The site on this YebY family protein, from an unclassified Deinococcus, posed a problem of mixed chemistry. Aromatic and aliphatic side chains lay among acids, arginines and glycines, so a binder had to cover greasy surface without leaving polar groups stranded. All structures and binding effects described here came from prediction, and none from a laboratory measurement.

The target sequence: MTVALVFGGALLLSTLFGRPSSSDREGTAVAPPPGTITQEAFGEDWPFVYSAGVLRCEGQDGFGAVTFTPATASAQTYAVNGVARGQAAARGWNDEPFSIVRDGGNIGPIIQRALQDCR

The starting binder: SMSLKELLEQFRENYEKLLKKYKKFEDKDPELNEAIKELLIKYAKFYEELKEAIKNGASEISKKELNYINYEFSF

Folding the sequences together gives this model.
């Protein structure tokens, strides 16, 4: 007997996200916004198809809404943890973060890194 | 993969942590507090689903499912 982890339609979506183009685009000349993090700095556990973006935690006491905004023109902000998902509609955040996660990417490490910013 | 019994215990522990944060923040940040409340409801519901799955013979959860759970439940 197999666990059926039913969370509305969310489980079904996590396996079918397409991958955006793998273009590696970074801004130049302007100081990066606070919270900018890169694939190069983060290392092998980097889960996103974009090579850089703003990682934020809005909260306190190690708890909060974790978001990621790719460093691209007209980028959307993505809800990346459970707290952020609960606020996504009100805040205008994209609630499909796996659309920007590379195949096999593990979102856990980047979430834990972001939560350090909610101290 | 992770055993479902380990996940069930993790959810119990995290529910208690989340409840403490709910009480701590209830008057300080209404938007965050509402998000915590919604997450507590999801935790309680999923905890019961895990118990039922284990009762029905399930034992492990895949890495892909864990990845999705980290998105849905982490705080």
């Amino acid at each position: 007997m197999t666990v059926a982890l039913v969370f509305g339609g969310a489980l079904l979506l996590s396996t079918l996200f397409g991958r955006p183009s793998s273009s590696d685009r970074e801004g130049t000349a302007v100081a990066p916004p606070p919270g900018t993090i890169t694939q190069e700095a983060f290392g092998e556990d980097w889960p996103f198809v974009y090579s850089a973006g703003v990682l934020r935690c809005e909260g306190q006491d190690g708890f909060g809404a974790v978001t990621f905004t790719p460093a691209t023109a007209s980028a959307q902000t993505y809800a990346v943890n459970g707290v952020a998902r609960g606020q996504a509609a009100a805040r205008g955040w994209n609630d499909e973060p796996f659309s920007i996660v590379r195949d096999g990417g593990n979102i856990g490490p980047i979430i834990q890194r972001a939560l350090q910013d909610c101290r | 993969s992770m055993s479902l019994k380990e996940l069930l215990e993790q959810f119990r522990e995290n529910y208690e942590k989340l409840l403490k944060k709910y009480k701590k923040f209830e008057d300080k940040d209404p938007e965050l507090n509402e998000a915590i409340k919604e997450l507590l409801i999801k935790y309680a519901k999923f905890y019961e689903e895990l118990k039922e799955a284990i009762k029905n013979g399930a034992s492990e959860i895949s890495k892909k499912e864990l990845n999705y759970i980290n998105y849905e439940f982490s705080f």

The binder was a 75-residue minibinder with three helices. Its first two helices gathered around the target's F63 and neighbouring charged residues, while the third lay against the target's G82, R85 and F98. Each trial was made on the template, meaning the best design up to that point.

Carrying N67Q in the first trial, the binder was predicted to be greatly impaired in binding relative to the template. On helix 3, N67 had touched the target's F98 and N106 and hydrogen-bonded to the backbone of G105 and I107. Glutamine kept F98 and the G105 bond but lost the rest. Backbone partners have little freedom to move, so one extra methylene probably put the amide out of register.

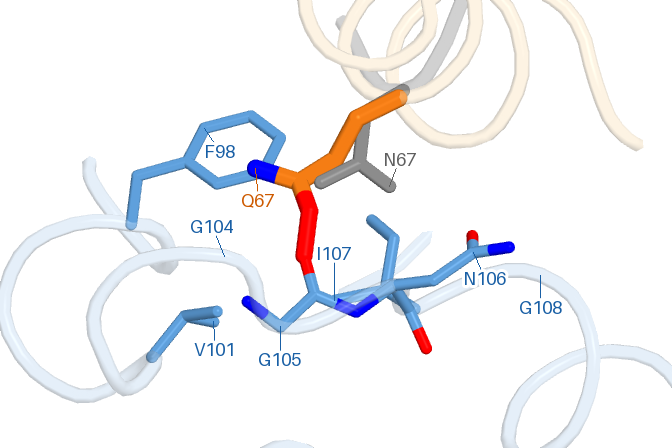
N67Q beside target F98, G105, N106 and I107, with the old side chain in gray, the new one in orange and target residues in blue. Throughout, dashed lines are the polar contacts of just the one model drawn; the text goes by what most predictions agree on, which may be fewer bonds.

Versus the template, the F75W variant was predicted to be about as good a binder. The C-terminal residue rested against the target's F63 with either ring, so the larger indole apparently added nothing useful. A salt bridge from binder E31 to target R91 disappeared without evident cost. The template kept F75.

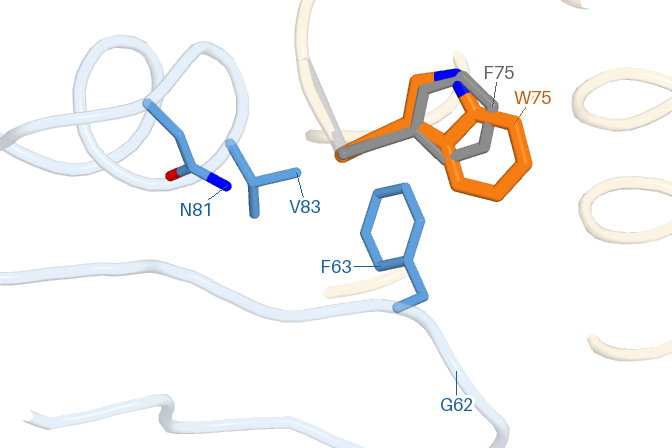
F75W with target G62, F63, N81 and V83.

For Y68F, the direction of predicted binding was downward. Both rings at this helix 3 position met the target's F98, but without the hydroxyl, binder N67 lost its bond to target G105, and binder K21 lost its hydrogen bond and salt bridge to target D61. New contacts from binder A35 and S74 did not compensate. The hydroxyl had no identified partner on the target, so any role it played was probably indirect.

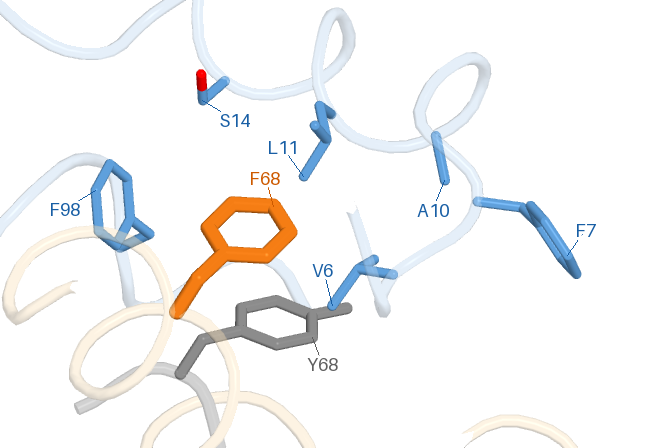
Y68F with target F98, F7, A10 and L11.

With L32E+Y68W, the binder was predicted to be impaired in binding. On helix 2, L32 had leaned on the target's F63, whereas glutamate only grazed F63 and Q60. Tryptophan at 68 hardly reached target F98. The binder settled differently and lost its K21 and E31 salt bridges. A carboxylate is a poor partner for a phenyl face, but the blame could not be divided between the two substitutions.

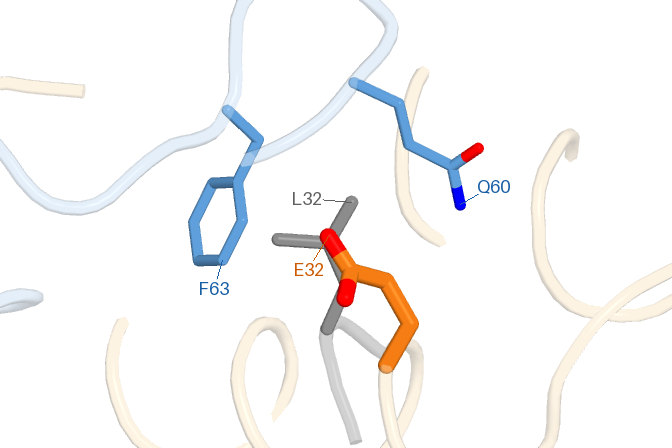
L32E near target Q60 and F63, with the old binder superposed on the new pose.

Against the template, the L4V variant was modelled as an equally good binder. Neither leucine nor valine at this early helix 1 position made lasting contact with the target, which fitted the lack of an effect. L4 stayed.

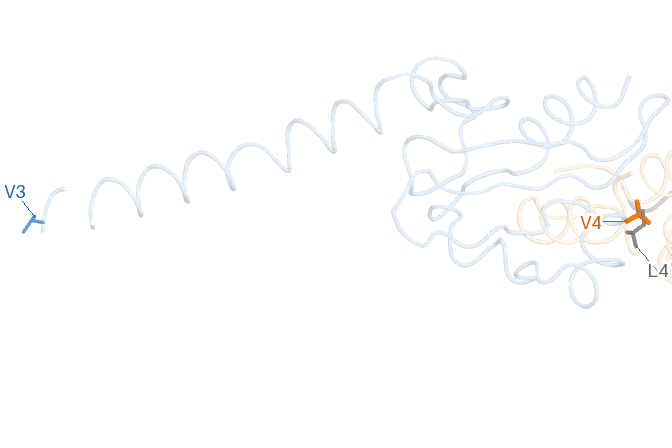
L4V near target V3.

For A58K, predicted binding moved in neither direction. This loop position had no persistent partner on the target before or after, and the lysine presumably faced solvent. The bridge from binder E31 to target R91 again vanished at no clear cost, suggesting that it contributed little. A58 was retained.

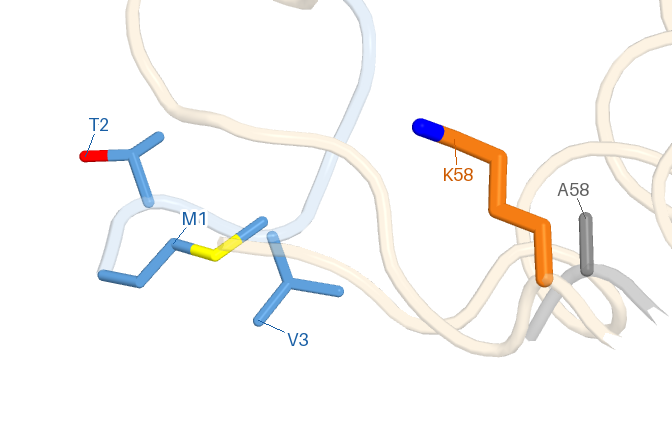
A58K near target M1, T2 and V3.

Carrying N67T+Y68F, the binder was predicted to be severely impaired. Threonine gave up all of the asparagine's contacts, including the bonds to the target's G105 and I107, while F68 still met target F98. The binder moved and lost its salt bridges to target D61 and R91. Since Y68F alone had cost less, the short, branched threonine probably added to the damage by failing to reach the backbone.

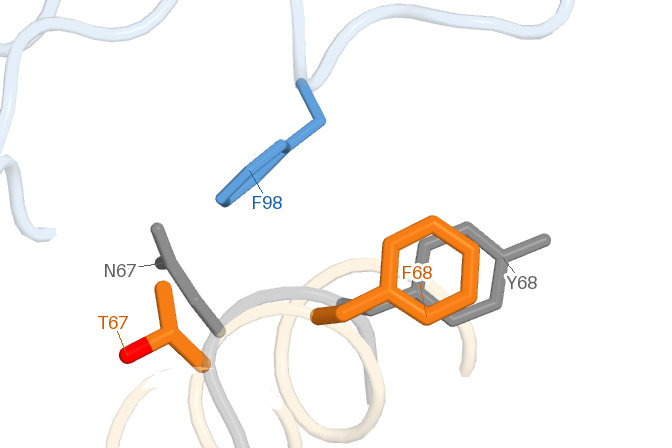
N67T+Y68F beside target F98, with the old binder superposed on the new pose.

Versus the template, the F46L+E72Y variant was predicted to be a much weaker binder. On helix 3, E72 had lain along the target's R85 and formed a salt bridge with it, while F46 on helix 2 had made no regular target contact. The variant could not be placed reliably, so there were no new contacts to read. A bulky ring may have fitted badly beside the arginine, but the pair alone could not establish that.

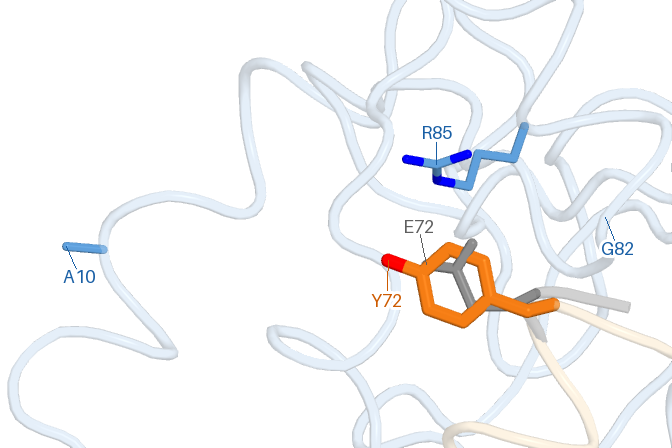
E72Y with target A10, G82 and R85.

For Y71I, the computed trend in binding was downward. This helix 3 tyrosine had nestled among the target's V80, N81, R85, P97 and F98 and hydrogen-bonded to the backbone of D95. Isoleucine kept the main-chain bond to target G82, still touched R85, P97 and F98, and picked up I107, but let go of V80, N81 and D95. The pocket seemed to need a long ring with a polar tip, beyond simple hydrophobicity.

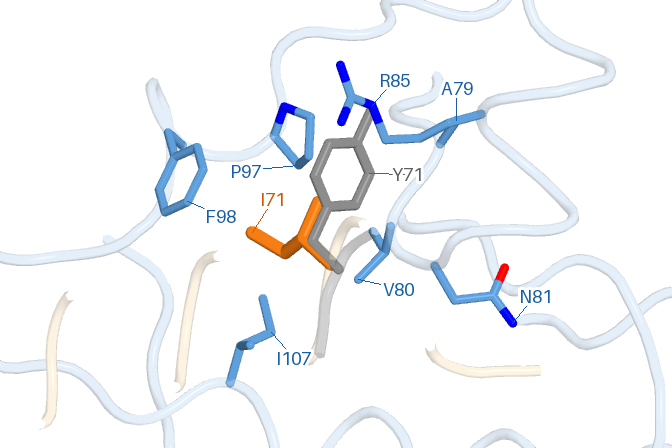
Y71I among target V80, N81, R85, P97, F98 and I107.

Carrying F46L alone, the binder was predicted to be impaired in binding. Neither residue engaged the target consistently, yet binder Y68 came away from target F98 and the E31 bridge broke, while binder N70 gained a contact with target G108. The phenylalanine may have supported the helical bundle. The loss was smaller than with F46L+E72Y, implying that the tyrosine at 72 had done additional harm.

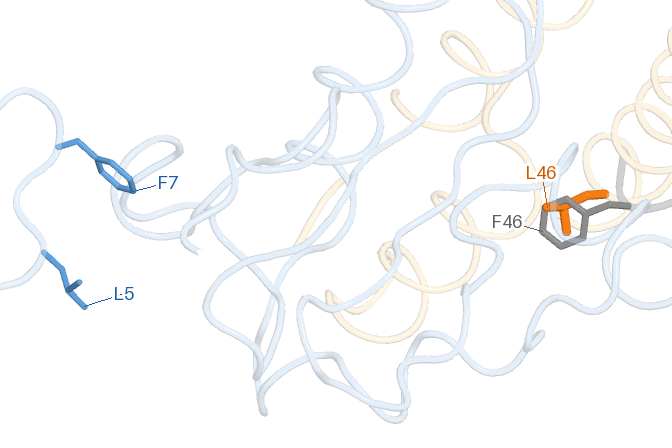
F46L near target L5 and F7.

Versus the template, the L50Y variant was predicted to be the stronger binder, and it became the new template. Position 50, on helix 2, had no stable target contact with either side chain. The only gain was between binder L39 and target V83. The larger ring may have adjusted how the helix sat, but the contacts did not really explain the improvement.

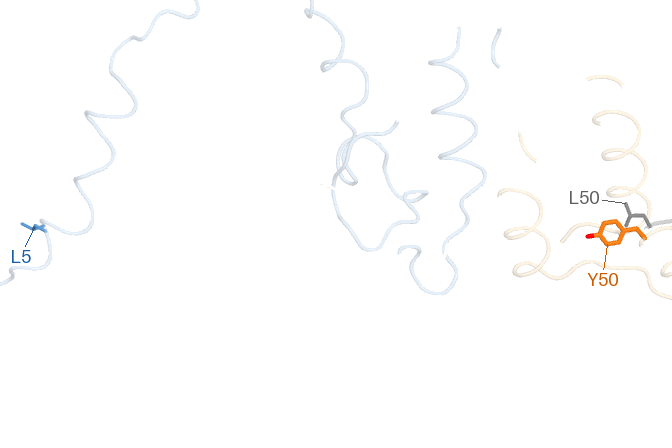
L50Y near target L5.

For F25L+E72T, predicted binding moved upward, and both substitutions joined Y50 in the template. On helix 1, leucine kept the phenylalanine's contact with target Q60 but released F63. Threonine replaced the salt bridge to target R85 with a hydrogen bond, so a negative charge at 72 was evidently dispensable in this setting. Binder E31 came to lie against target R91, while binder L18 and F75 left target F63 and binder L39 left target V83. Neither substitution was tested alone, so the credit belonged to the pair.

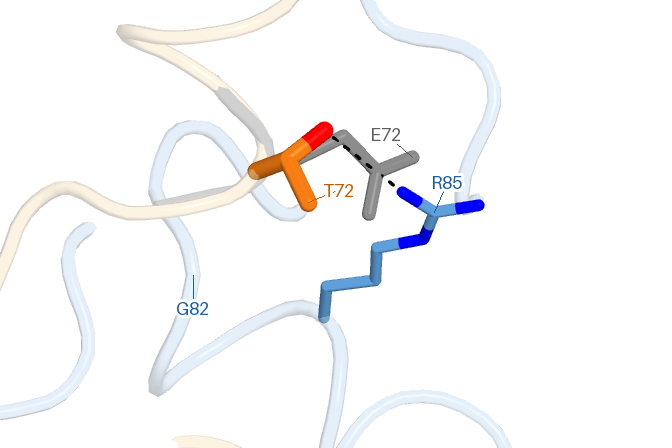
E72T with target G82 and R85.

With Q10V+A35Q, the binder was predicted to be strongly impaired relative to this template. Position 10, on helix 1, stayed clear of the target. On helix 2, A35 had sat against the target's G86 and Q87. Glutamine hydrogen-bonded to Q87 but lost G86, and the binder was displaced, parting its K24 from target D61 and loosening its E31. Crowding where a methyl had faced a glycine was a plausible cause, although Q10V could have contributed.

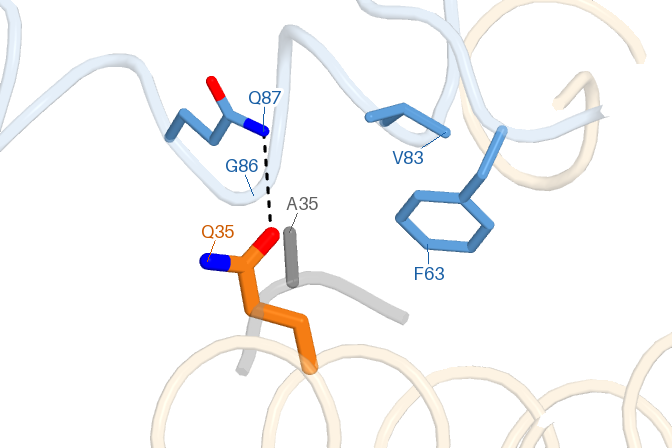
A35Q with target F63, V83, G86 and Q87.

Versus the template, the N67Q variant was this time predicted to be a far weaker binder. Glutamine still touched the target's F98 but made neither of the asparagine's backbone bonds to G105 and I107. At the other end of the interface, binder K21 lost its hydrogen bond and K24 its salt bridge to target D61. A similar result on a different background strengthened the case that the amide's reach mattered.

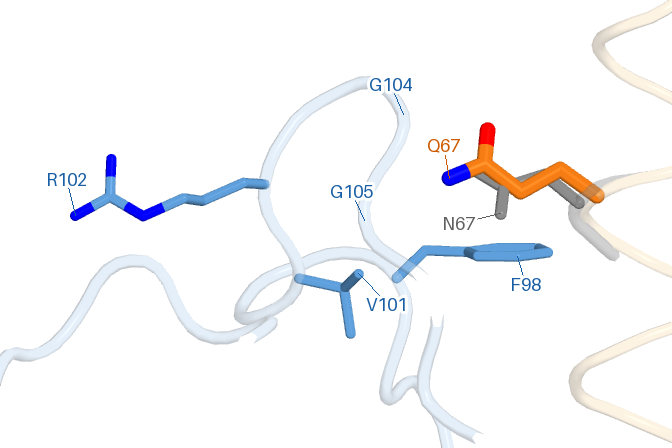
N67Q near target F98, G104 and G105, with the old binder superposed on the new pose.

For Q10V+N67Q, predicted binding fell steeply. Valine at 10 again had no lasting target contact, and Q67 merely brushed the target's G104, having left F98, G105 and I107 as the binder changed position. N67Q alone had already caused a large loss, so this trial showed only that Q10V did not rescue it.

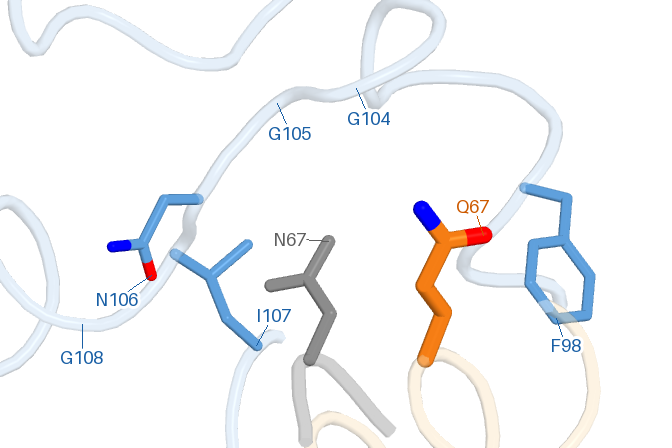
N67Q near target F98, G104, G105 and I107.

Carrying I36A, the binder was predicted to be impaired in binding. Alanine at this helix 2 position still reached the target's F63, but the binder reoriented, and its L18, L25 and F75 closed in on that ring. Those extra contacts apparently could not replace the snug fit of the isoleucine.

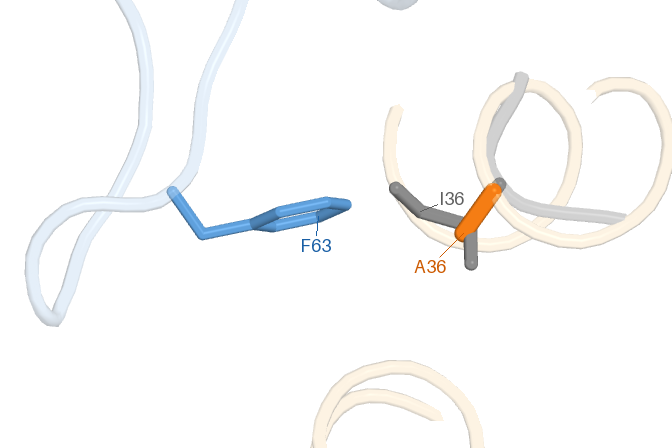
I36A beside target F63, with the old binder superposed on the new pose.

Against the template, the Y68F variant was modelled as a much weaker binder. Y68 by now only skimmed the target's F98, and phenylalanine made similarly faint contact with F98 and R85. Nothing else changed appreciably, so the contacts left this large loss unexplained. It did agree in direction with the earlier removal of the same hydroxyl.

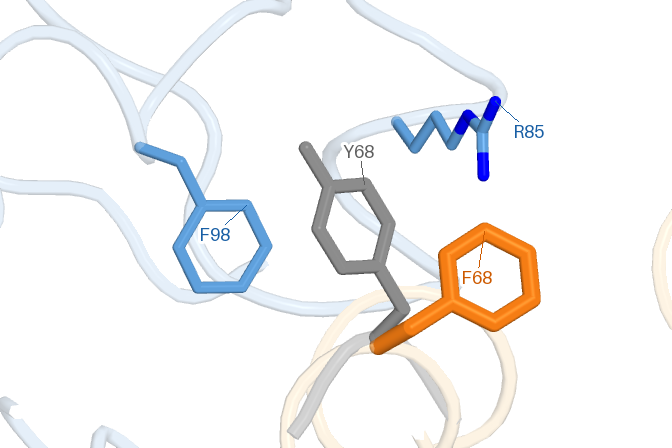
Y68F with target R85 and F98.

For L25F+N70I, the direction of predicted binding was sharply downward. The restored F25 touched the target's Q60, as leucine had. On helix 3, N70 had lightly contacted the target's N106, I107, G108 and I111, whereas isoleucine pressed against V6 and I107. Binder L18 and F75 returned to target F63, and binder E31 drew back from target R91. A branched hydrocarbon may have suited that partly polar edge poorly, but the reversal at 25 could equally have been responsible.

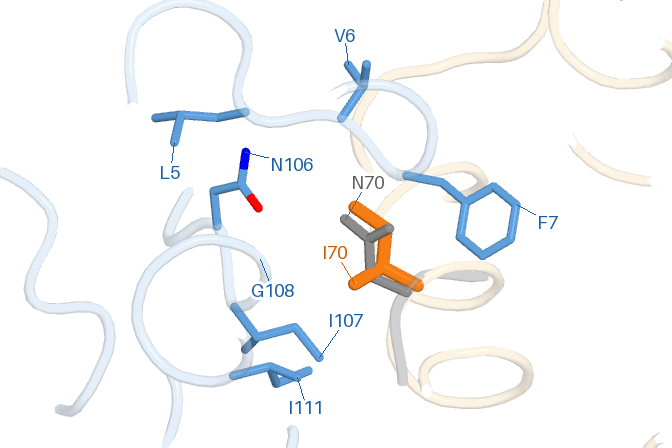
N70I near target V6, N106, I107, G108 and I111, with the old binder superposed on the new pose.

The best design overall was therefore the template carrying F25L+L50Y+E72T. It was predicted to bind better than the starting design, with a confidently modelled interface.

Its sequence: SMSLKELLEQFRENYEKLLKKYKKLEDKDPELNEAIKELLIKYAKFYEEYKEAIKNGASEISKKELNYINYTFSF

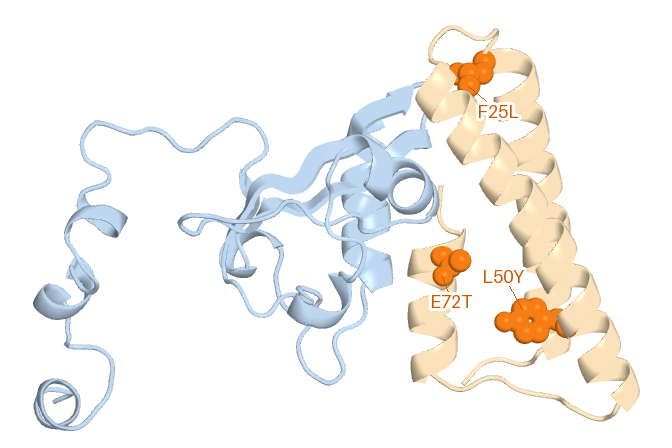
The final complex, with the target in pale blue, the binder in pale orange and the side chains that differ from the start as orange spheres.

For this target, the predictions favored precise polar contacts from helix 3. Binder position 67 needed asparagine to meet the backbone of target G105 and I107, and both glutamine and threonine fared badly. Position 71 did better with tyrosine, which filled the pocket by target P97 and F98 and reached the backbone of D95. Main-chain bonds from binder Y71 and S74 held the target's N81–G82 segment. At 72, a small polar threonine served as partner to target R85, alongside leucine at 25.

On helix 2, the predictions favored substantial aliphatic side chains at 32 and 36 against target F63 and, more tentatively, a small residue at 35 facing target G86. On helix 1, K21 and K24 supplied positive charge for target D61. Binder F46, Y50 and Y68 were preferred despite little direct contact. The changes to avoid were resizing N67, removing the Y68 hydroxyl and shrinking I36, F46 or Y71, and probably also adding charge at 32 or bulk at 35 or 72. Simply gathering more side chains around target F63 brought no predicted reward.